# Shaping an antibody Fv against an S1 RNA binding family protein

The target is an S1 RNA binding family protein from Amycolatopsis thermoflava.

Target sequence: MSQYQVSQAVWRDFLAQHADGGVIAATVTRVLPFGALVELPPGVPGLLSRPAWTAEAEAGERVEVRIASLDVENRRVSVVPA

Starting Fv: VH: EVQLQESGAELMKPGASVKISCKATGYTLTDAAMEWIKQRPGHSLEWIGEILPRSGKTYYNEKVKGKVTFTADASSNTAYMQLSSLTSEDSAVYYCARREAPPGYWGQGTTLTVSS VL: DIELTQSPATLSVTPGDSVSLSCRASQSVGLNLHWYQQKSHESPRLLIKYAKQSMSGIPSRFSGSGSGTDFTLSINSVETEDFGVYFCQQSTSKPSTFGGGTKLDIK

Structure prediction before any mutation:
Amino acid sequence: MSQYQVSQAVWRDFLAQHADGGVIAATVTRVLPFGALVELPPGVPGLLSRPAWTAEAEAGERVEVRIASLDVENRRVSVVPA
Amino acid sequence: EVQLQESGAELMKPGASVKISCKATGYTLTDAAMEWIKQRPGHSLEWIGEILPRSGKTYYNEKVKGKVTFTADASSNTAYMQLSSLTSEDSAVYYCARREAPPGYWGQGTTLTVSS
Amino acid sequence: DIELTQSPATLSVTPGDSVSLSCRASQSVGLNLHWYQQKSHESPRLLIKYAKQSMSGIPSRFSGSGSGTDFTLSINSVETEDFGVYFCQQSTSKPSTFGGGTKLDIK
């Protein structure tokens, strides 16, 4: 199991914390040509894709998002602007 | 290895201004937010605010609005904090910290003494 | 602002004792609660992020627990290098705030 992937315990805490599908304050970790990588508390990686996101992002910026889909196998999510 | 090296200790008179530097090595300054934290002797840590170095966008704790100004210089990989109109209440150690959420890499601190 | 209340203010122990340090938030912070150690004349060192996640290189005798408003840092079998001040910090809302600290002293 890769040390770059969140643990099963972190993933379970994430799912429990965000079970209601509400707005989440995520932090941009890296800007890419096709979107932005974000981190959702408590440390789950997410992707905010360019087609759903039109504002220019910056690393360190806090953005409000909703979970669009779960990648359970890789313990990461896709997100859209809230 | 990520390191944040702050400028040296400062002894200042009331009413003066001072600029503290925070030089980043081991990463590119514009890849993360930089936070600034104040600690008066015998007191807890106080979040002063942050800068997003690429754009220069800043957020200040309301308690220090008008007192501090953050800047960043990508060409020198250095962040700065300027404090103006110094008083004895500004005497503290000032830390820069890279925010990974939460701040995981801290500068060594800059001791500022404002003599009465 | 979210207020964090740490207790006790000072904890005097003998090396080998096990201790628990408390941090209580004035409103829920979920898991966005972090623990730092600060030794004399040093910058803070991040020990635990997100209430329970130990940072790389932190001895296993340190552990964190809690969610919402009540959080605990546990140190099993305190060693002499553990003496110092421990702070909690919330990152749920701006301004980010720190607790007042718990000083861990040798008895």
């Amino acid at each position: 199991m890769s040390q770059y992937q969140v643990s099963q315990a972190v993933w379970r805490d994430f799912l429990a914390q965000h079970a209601d599908g509400g707005v989440i304050a995520a932090t941009v970790t890296r800007v890419l040509p096709f979107g932005a990588l974000v981190e959702l508390p408590p440390g789950v990686p997410g992707l905010l894709s360019r087609p759903a996101w039109t504002a220019e992002a910056e690393a360190g910026e806090r953005v409000e998002v909703r979970i669009a889909s779960l990648d359970v196998e890789n313990r990461r999510v896709s997100v859209v602007p809230a | 290895e990520v390191q944040l090296q702050e400028s040296g200790a400062e002894l200042m008179k009331p009413g003066a201004s001072v600029k503290i530097s925070c030089k980043a090595t081991g990463y590119t300054l514009t890849d993360a937010a930089m936070e600034w934290i104040k600690q008066r002797p015998g007191h807890s840590l106080e979040w002063i605010g942050e800068i997003l170095p690429r754009s220069g966008k800043t957020y200040y704790n309301e308690k220090v609005k008008g007192k501090v100004t953050f800047t960043a210089d990508a060409s020198s990989n250095t962040a700065y904090m300027q404090l103006s109109s110094l008083t004895s209440e500004d005497s503290a150690v000032y830390y820069c910290a890279r925010r990974e959420a939460p701040p995981g890499y801290w500068g060594q601190g800059t001791t500022l003494t404002v003599s009465s | 602002d979210i207020e964090l209340t740490q207790s006790p203010a000072t904890l005097s122990v003998t090396p080998g004792d096990s201790v628990s340090l408390s941090c209580r938030a004035s409103q829920s912070v979920g898991l966005n609660l972090h623990w730092y150690q600060q030794k004399s004349h040093e910058s803070p060192r991040l020990l635990i992020k997100y209430a329970k996640q130990s940072m790389s290189g932190i001895p296993s005798r340190f552990s964190g627990s809690g969610s919402g408003t009540d959080f605990t840092l546990s140190i099993n079998s305190v060693e002499t290098e553990d003496f110092g001040v421990y702070f909690c910090q919330q990152s749920t809302s701006k301004p980010s705030t720190f607790g007042g600290g718990t000083k861990l002293d040798i008895k």

All structures and effects described here are computed, not measured, and real binding may differ.

## CDR-H2 and the light-chain loops

The first design combines VH S55K, VL K94Y and VL S96I (numbered sequentially along each chain), and it is predicted to bind far more weakly than the start. VH S55 hydrogen-bonds to target E58 through both backbone and side chain, while neither VL position has a steady partner. The mutant has no reliable placement on the target, so the cause is unclear. The starting Fv remains the working design.

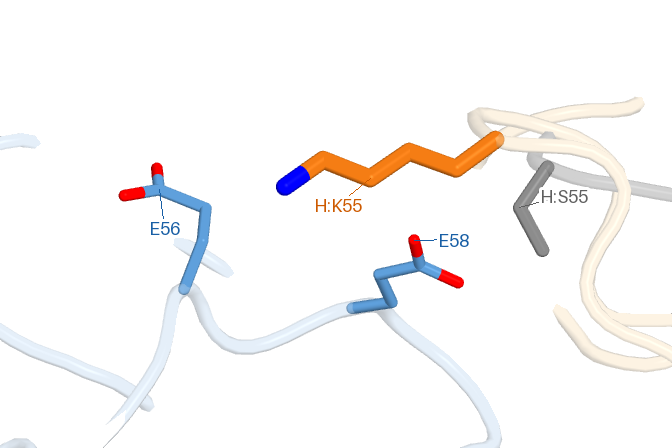
VH S55K beside target E56 and E58, with the old side chain gray, the new one orange and target residues blue. Throughout, dashed lines are the polar contacts of just the one model drawn; a bond that most other predictions lack is treated as absent in the text.

VH L52Y with VL L31R is strongly disfavored by the calculation. Both leucines provide packing: VH L52 lies across target E58, G60 and E61, and VL L31 rests on target D13 and P42. With both replaced, no convincing complex forms. The larger side chains may not fit these surfaces, though either alone could be responsible.

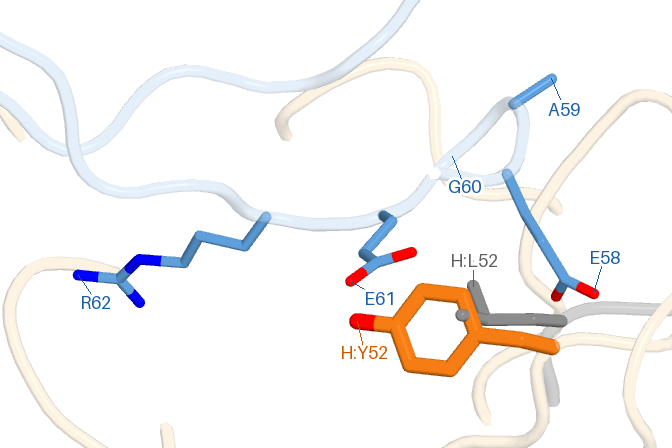
VH L52Y against target E58, A59, G60, E61 and R62.

## The CDR3 loops and the rim

Together, VH P103I and VL S91A are predicted to strengthen binding, and both enter the working design. The contacts do not explain why. VH 103 has no lasting contact as either proline or isoleucine, and VL 91 keeps its hydrogen bond to target R62, which uses the backbone and so needs no serine hydroxyl.

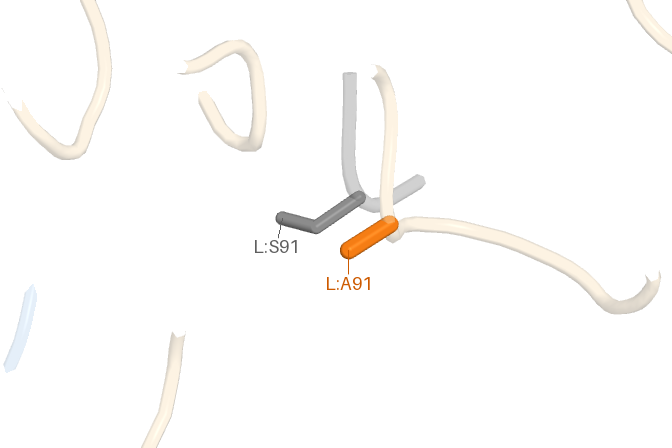
VL S91A, with no target residue near enough to draw.

Adding VL K52R and VL S93T leaves predicted binding about the same, so neither is kept. Arginine at VL 52 forms the same salt bridge with target D13 as lysine, suggesting that either positive side chain serves. VL 93 gives up only a faint contact with target R62.

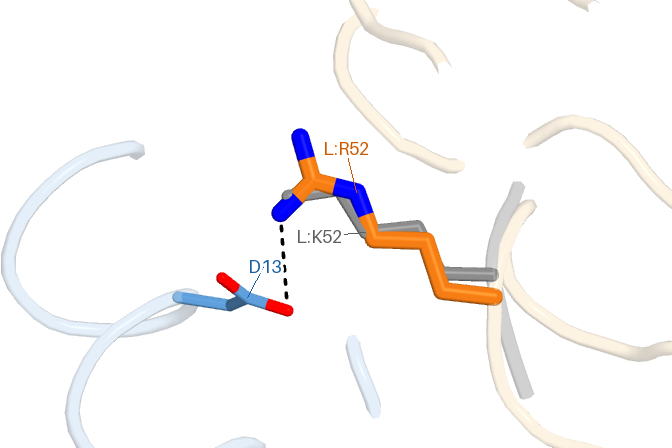
VL K52R next to target D13.

A design with VH A32M and VH K57N underperforms in silico. Methionine at VH 32 only grazes target A59, as alanine does, and VH 57 loses its light touch on target E61. Elsewhere, VL K94 settles against target R62 while VL Q53 leaves target V10. Removing a positive charge near a glutamate may contribute to the setback.

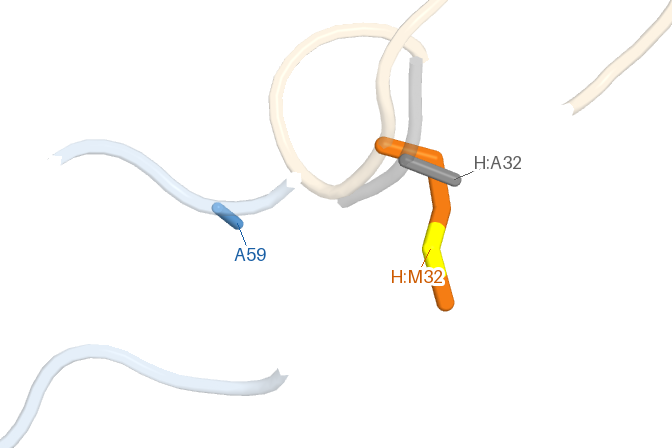
VH A32M near target A59.

## The light chain at target P42 and R62

VH S55D, VH R99K and VL Y50R are expected to hurt badly, and the Fv no longer has a dependable binding position. In the working design, VH S55 hydrogen-bonds to target E58, VH R99 bonds to the backbone of target G60, and VL Y50 bonds to target E39 while covering target P41 and P42. Aspartate could repel the glutamate, lysine is a less versatile hydrogen-bond donor than arginine, and losing tyrosine removes a ring well suited to proline packing. Any of these could matter.

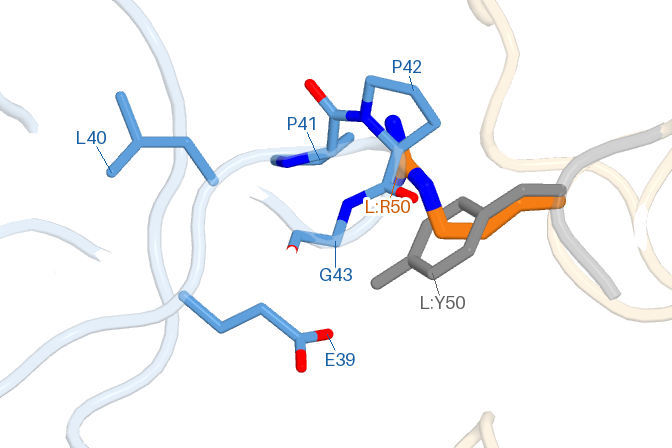
VL Y50R laid onto the earlier design's pose, with target E39, L40, P41, P42 and G43.

The combination of VL G30N, VL L31G and VL T92S is predicted to weaken binding. VL 30 still skims target Q17, and VL 92 retains its backbone bond to target R62. The visible loss is at VL 31, where glycine has no side chain to lay on target D13 and P42 and merely brushes target Q17. That missing packing is the likeliest cause.

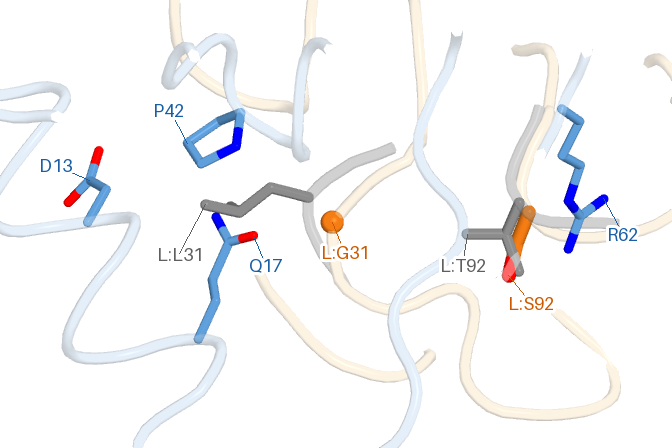
VL L31G and VL T92S with target D13, Q17, P42 and R62.

With VH G104S, VL A91S and VL T92N, the calculation shows no real change, and the working design stands. VH 104 remains without a partner, and VL 91 keeps its backbone bond to target R62. VL 92 loses its own bond to that arginine, while VL N32 gains packing on target P41, so the shifts may offset each other.

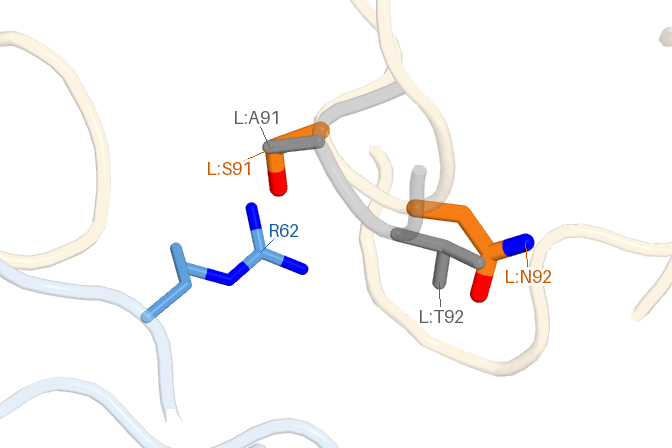
VL A91S and VL T92N beside target R62.

## The heavy chain along target E58 to E61

VH L52M plus VL G30K is predicted to bind more weakly. Methionine covers the same target residues as leucine (E58, G60 and E61), and the lysine makes fuller contact with target Q17 than glycine does. The contacts offer no explanation, although flexible side chains generally cost more to hold in place.

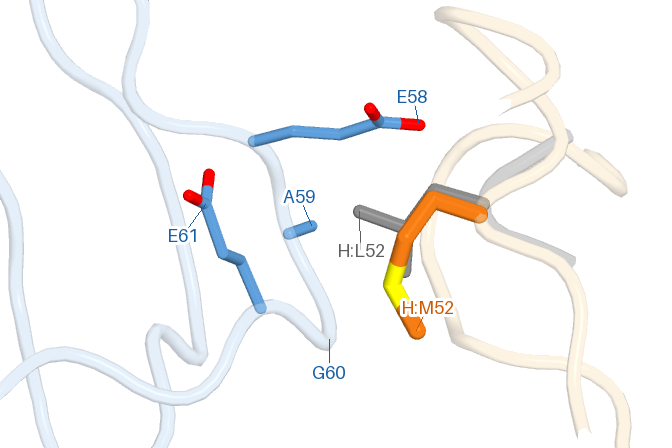
VH L52M over target E58, A59, G60 and E61.

Pairing VH S55A with VL Q53N is predicted to weaken binding sharply. VH A55 keeps the backbone bond to target E58 but lacks the hydroxyl for the side-chain bond. The shorter VL N53 still bonds to the backbone of target P42 but no longer reaches target V10. VH A101 gains packing on target T27, while VH R99 comes close to the like-charged target R62. The lost contacts and possible repulsion plausibly outweigh that gain.

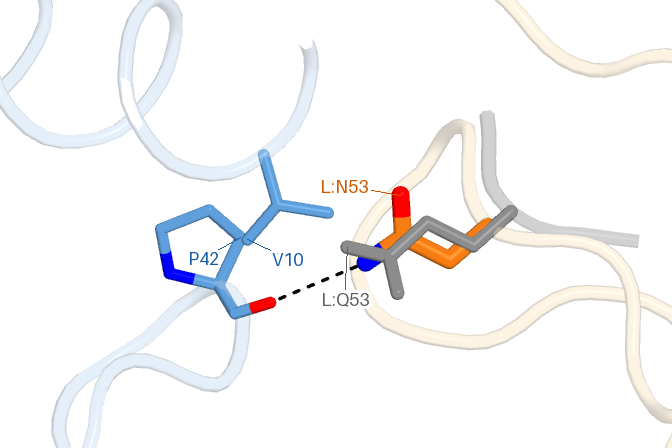
VL Q53N with target V10 and P42.

The design carrying VH A33I, VH R54D and VL S93R underperforms severely in silico, yielding no trustworthy complex. VH A33 sits against target G60, where isoleucine may be too bulky. VH R54 leans on target E58 and bonds to it through the backbone, so aspartate would put acid beside acid. VL S93 lies at the edge of target R62, where another arginine could also be repelled.

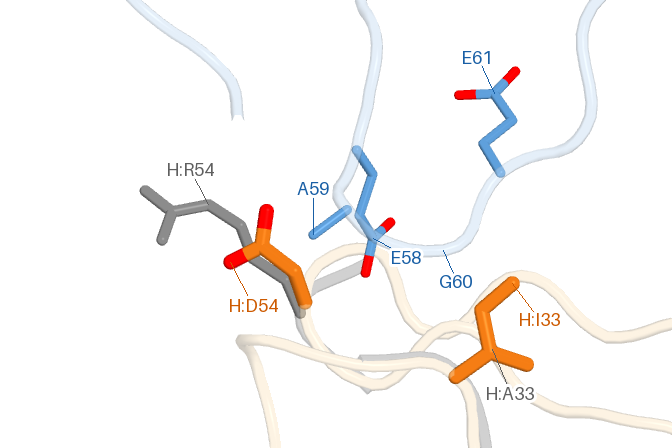
VH R54D and VH A33I laid onto the earlier design's pose, with target E58, A59, G60 and E61.

Next come VH T30A, VH R54I and VL G30S, a set the calculation heavily disfavors. The mutated sites show little damage: VH 30 still grazes target A59, VH I54 keeps both packing and backbone bonding to target E58, and VL S30 rests on target Q17. Elsewhere, VH K57 gains a salt bridge with target E61 and VL N32 meets target P41, but VH L52 slips off target G60 and VH R99 nears target R62. Those last shifts, or the loss of positive charge at VH 54, may be responsible.

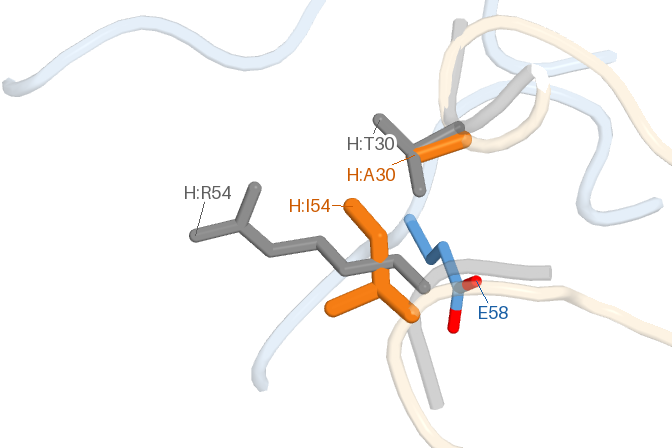
VH R54I and VH T30A with target E58.

VH L52R together with VL L31F is expected to hurt greatly, and no clear binding arrangement emerges. These are again the leucines that cover target G60 and target P42, respectively. Arginine might seem a match for target E58 and E61, but the results at VH 52 suggest that shape matters more there than charge. The phenylalanine may share the blame.

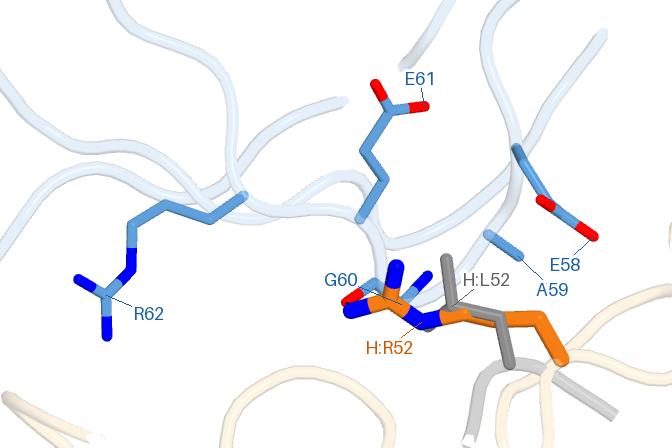
VH L52R facing target E58, A59, G60, E61 and R62.

An Fv with VH A33T, VH S55R and VL Q53E is predicted to bind much more weakly, and its position on the target is uncertain. Threonine may crowd target G60, and arginine removes the hydroxyl that bonds to target E58. VL Q53 touches target V10 and bonds to the backbone of target P42, and a charged glutamate cannot donate a hydrogen bond as glutamine can.

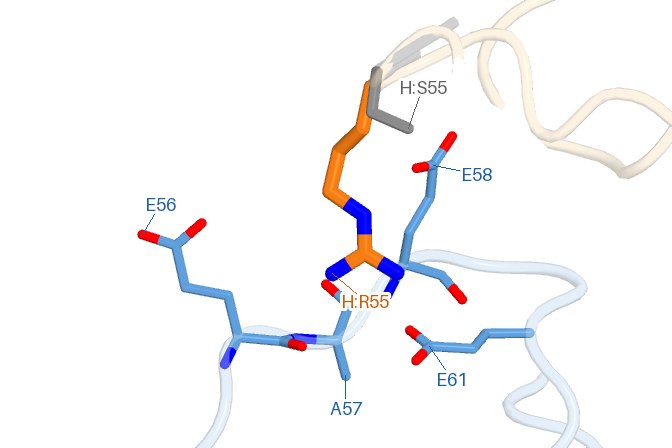
VH S55R laid onto the earlier design's pose, with target E56, A57, E58 and E61.

## CDR-L3 and CDR-H2 around target R62

VL T92N with VL S96L outperforms the working design in silico, and both mutations are carried forward. VL N92 keeps the backbone bond to target R62, and VL L96, like the serine, has no steady contact. The changes lie elsewhere: VH A101 meets target E39, VL N32 meets target P41 and VL Y50 meets target G43, while VL A91 loses its bond to target R62. The pair may help by subtly reseating the Fv.

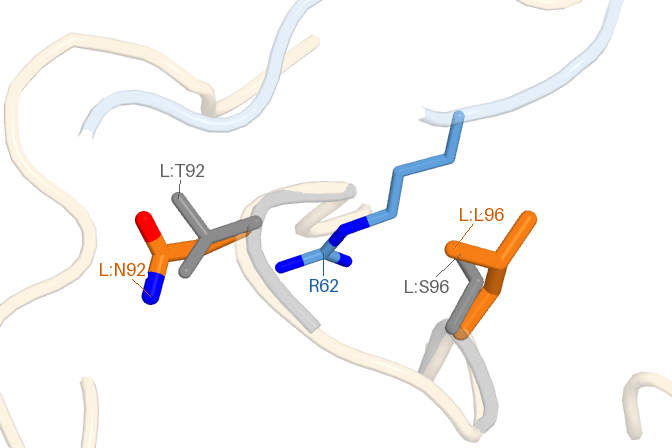
VL T92N and VL S96L around target R62.

With VH S55K, VH G56S and VL P95S, the Fv is predicted to bind more tightly and becomes the working design. VH K55 keeps the backbone bond to target E58 and trades serine's side-chain bond for one to the backbone of target A55. VH S56 brushes target E58, and VL 95 still has no partner.

Nearby, VH E50 forms a salt bridge with target R62, and VH K57 pairs with target E61 and bonds to the backbone of target E56. This polar network appears to outweigh lost packing at target E39, G43 and V10. VH S55K also features in the very first design, so its companions and background evidently matter.

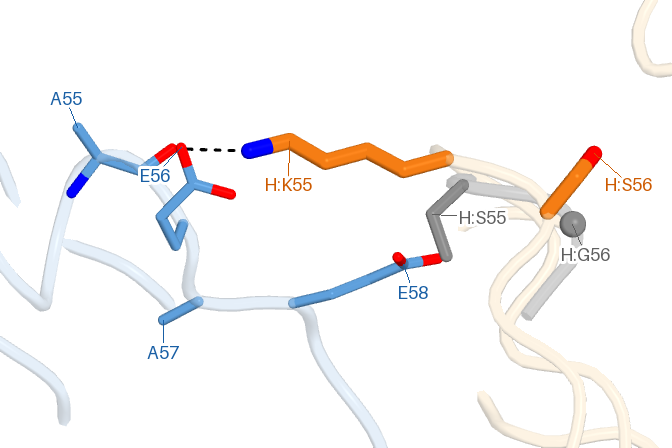
VH S55K and VH G56S along target A55, E56, A57 and E58.

Introducing VH L52R, VL A91S and VL S93E is predicted to weaken binding drastically, leaving no credible complex. Beforehand, VL A91 only skims target A25, and VL S93 bonds to target R62 through its backbone. Losing the leucine across target E58, G60 and E61 is the main suspect, since every design that replaces VH L52 fares worse.

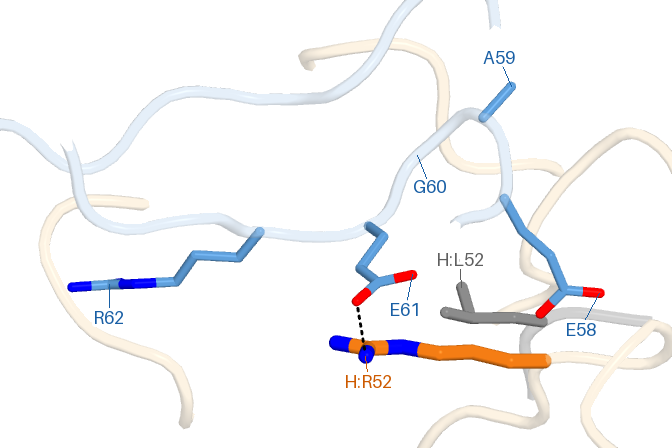
VH L52R among target E58, A59, G60, E61 and R62.

VL L31A, VL A91S and VL L96S are disfavored by a wide margin in the calculation. VL A31 falls short of target D13 and P42, just grazing target Q17, and VL 91 shifts its faint contact from target A25 to R62. VL L96 by now lies against target R62, a contact serine loses, and VH R99 stops packing there too. Trimming both leucines probably strips useful surface from separate patches.

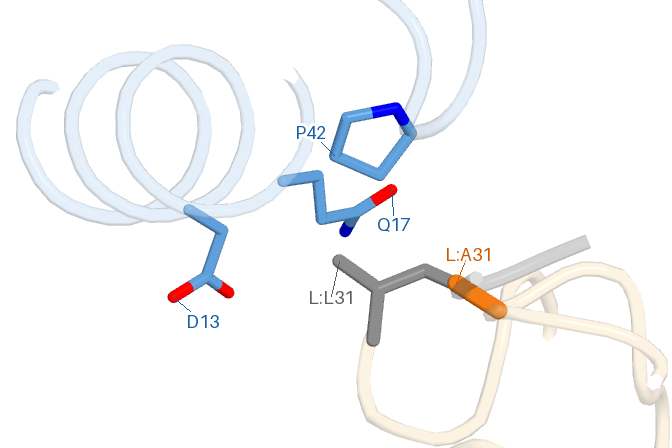
VL L31A near target D13, Q17 and P42.

## The interface as a whole

The best design carries VH S55K, G56S and P103I with VL S91A, T92N, P95S and S96L, and it is predicted to bind far more tightly than the start.

Final Fv: VH: EVQLQESGAELMKPGASVKISCKATGYTLTDAAMEWIKQRPGHSLEWIGEILPRKSKTYYNEKVKGKVTFTADASSNTAYMQLSSLTSEDSAVYYCARREAPIGYWGQGTTLTVSS VL: DIELTQSPATLSVTPGDSVSLSCRASQSVGLNLHWYQQKSHESPRLLIKYAKQSMSGIPSRFSGSGSGTDFTLSINSVETEDFGVYFCQQANSKSLTFGGGTKLDIK

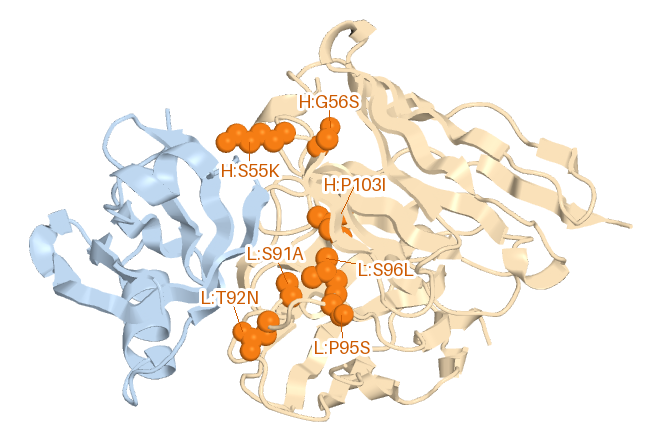
The final complex, with the target pale blue, the binder pale orange and side chains that differ from the start as orange spheres.

Every design changes several positions, so preferences at single sites are inferences. Along the target's acidic stretch from E56 to E61, the predictions favor compact packing bordered by positive charge. VH A33 and VH L52 cover target G60, VH R99 bonds to its backbone, and VH R54, K55 and K57 engage the surrounding glutamates and backbone. Serine or, in a suitable background, lysine at VH 55 supplies a side-chain hydrogen bond.

Around target P41 and P42, the favored designs keep leucine at VL 31, tyrosine at VL 50 and glutamine at VL 53, with lysine or arginine at VL 52 for target D13. Target R62 is best served by an acidic partner at VH 50, backbone bonds from VL S93 and K94, and leucine packing at VL 96.

The predictions argue against replacing VH L52 or VL L31, enlarging VH A33, removing the positive charge at VH 54 or VH 57, and placing acids beside target E58. They favor preserving that packing while adjusting its neighbors in CDR-H2 and the CDR3 loops.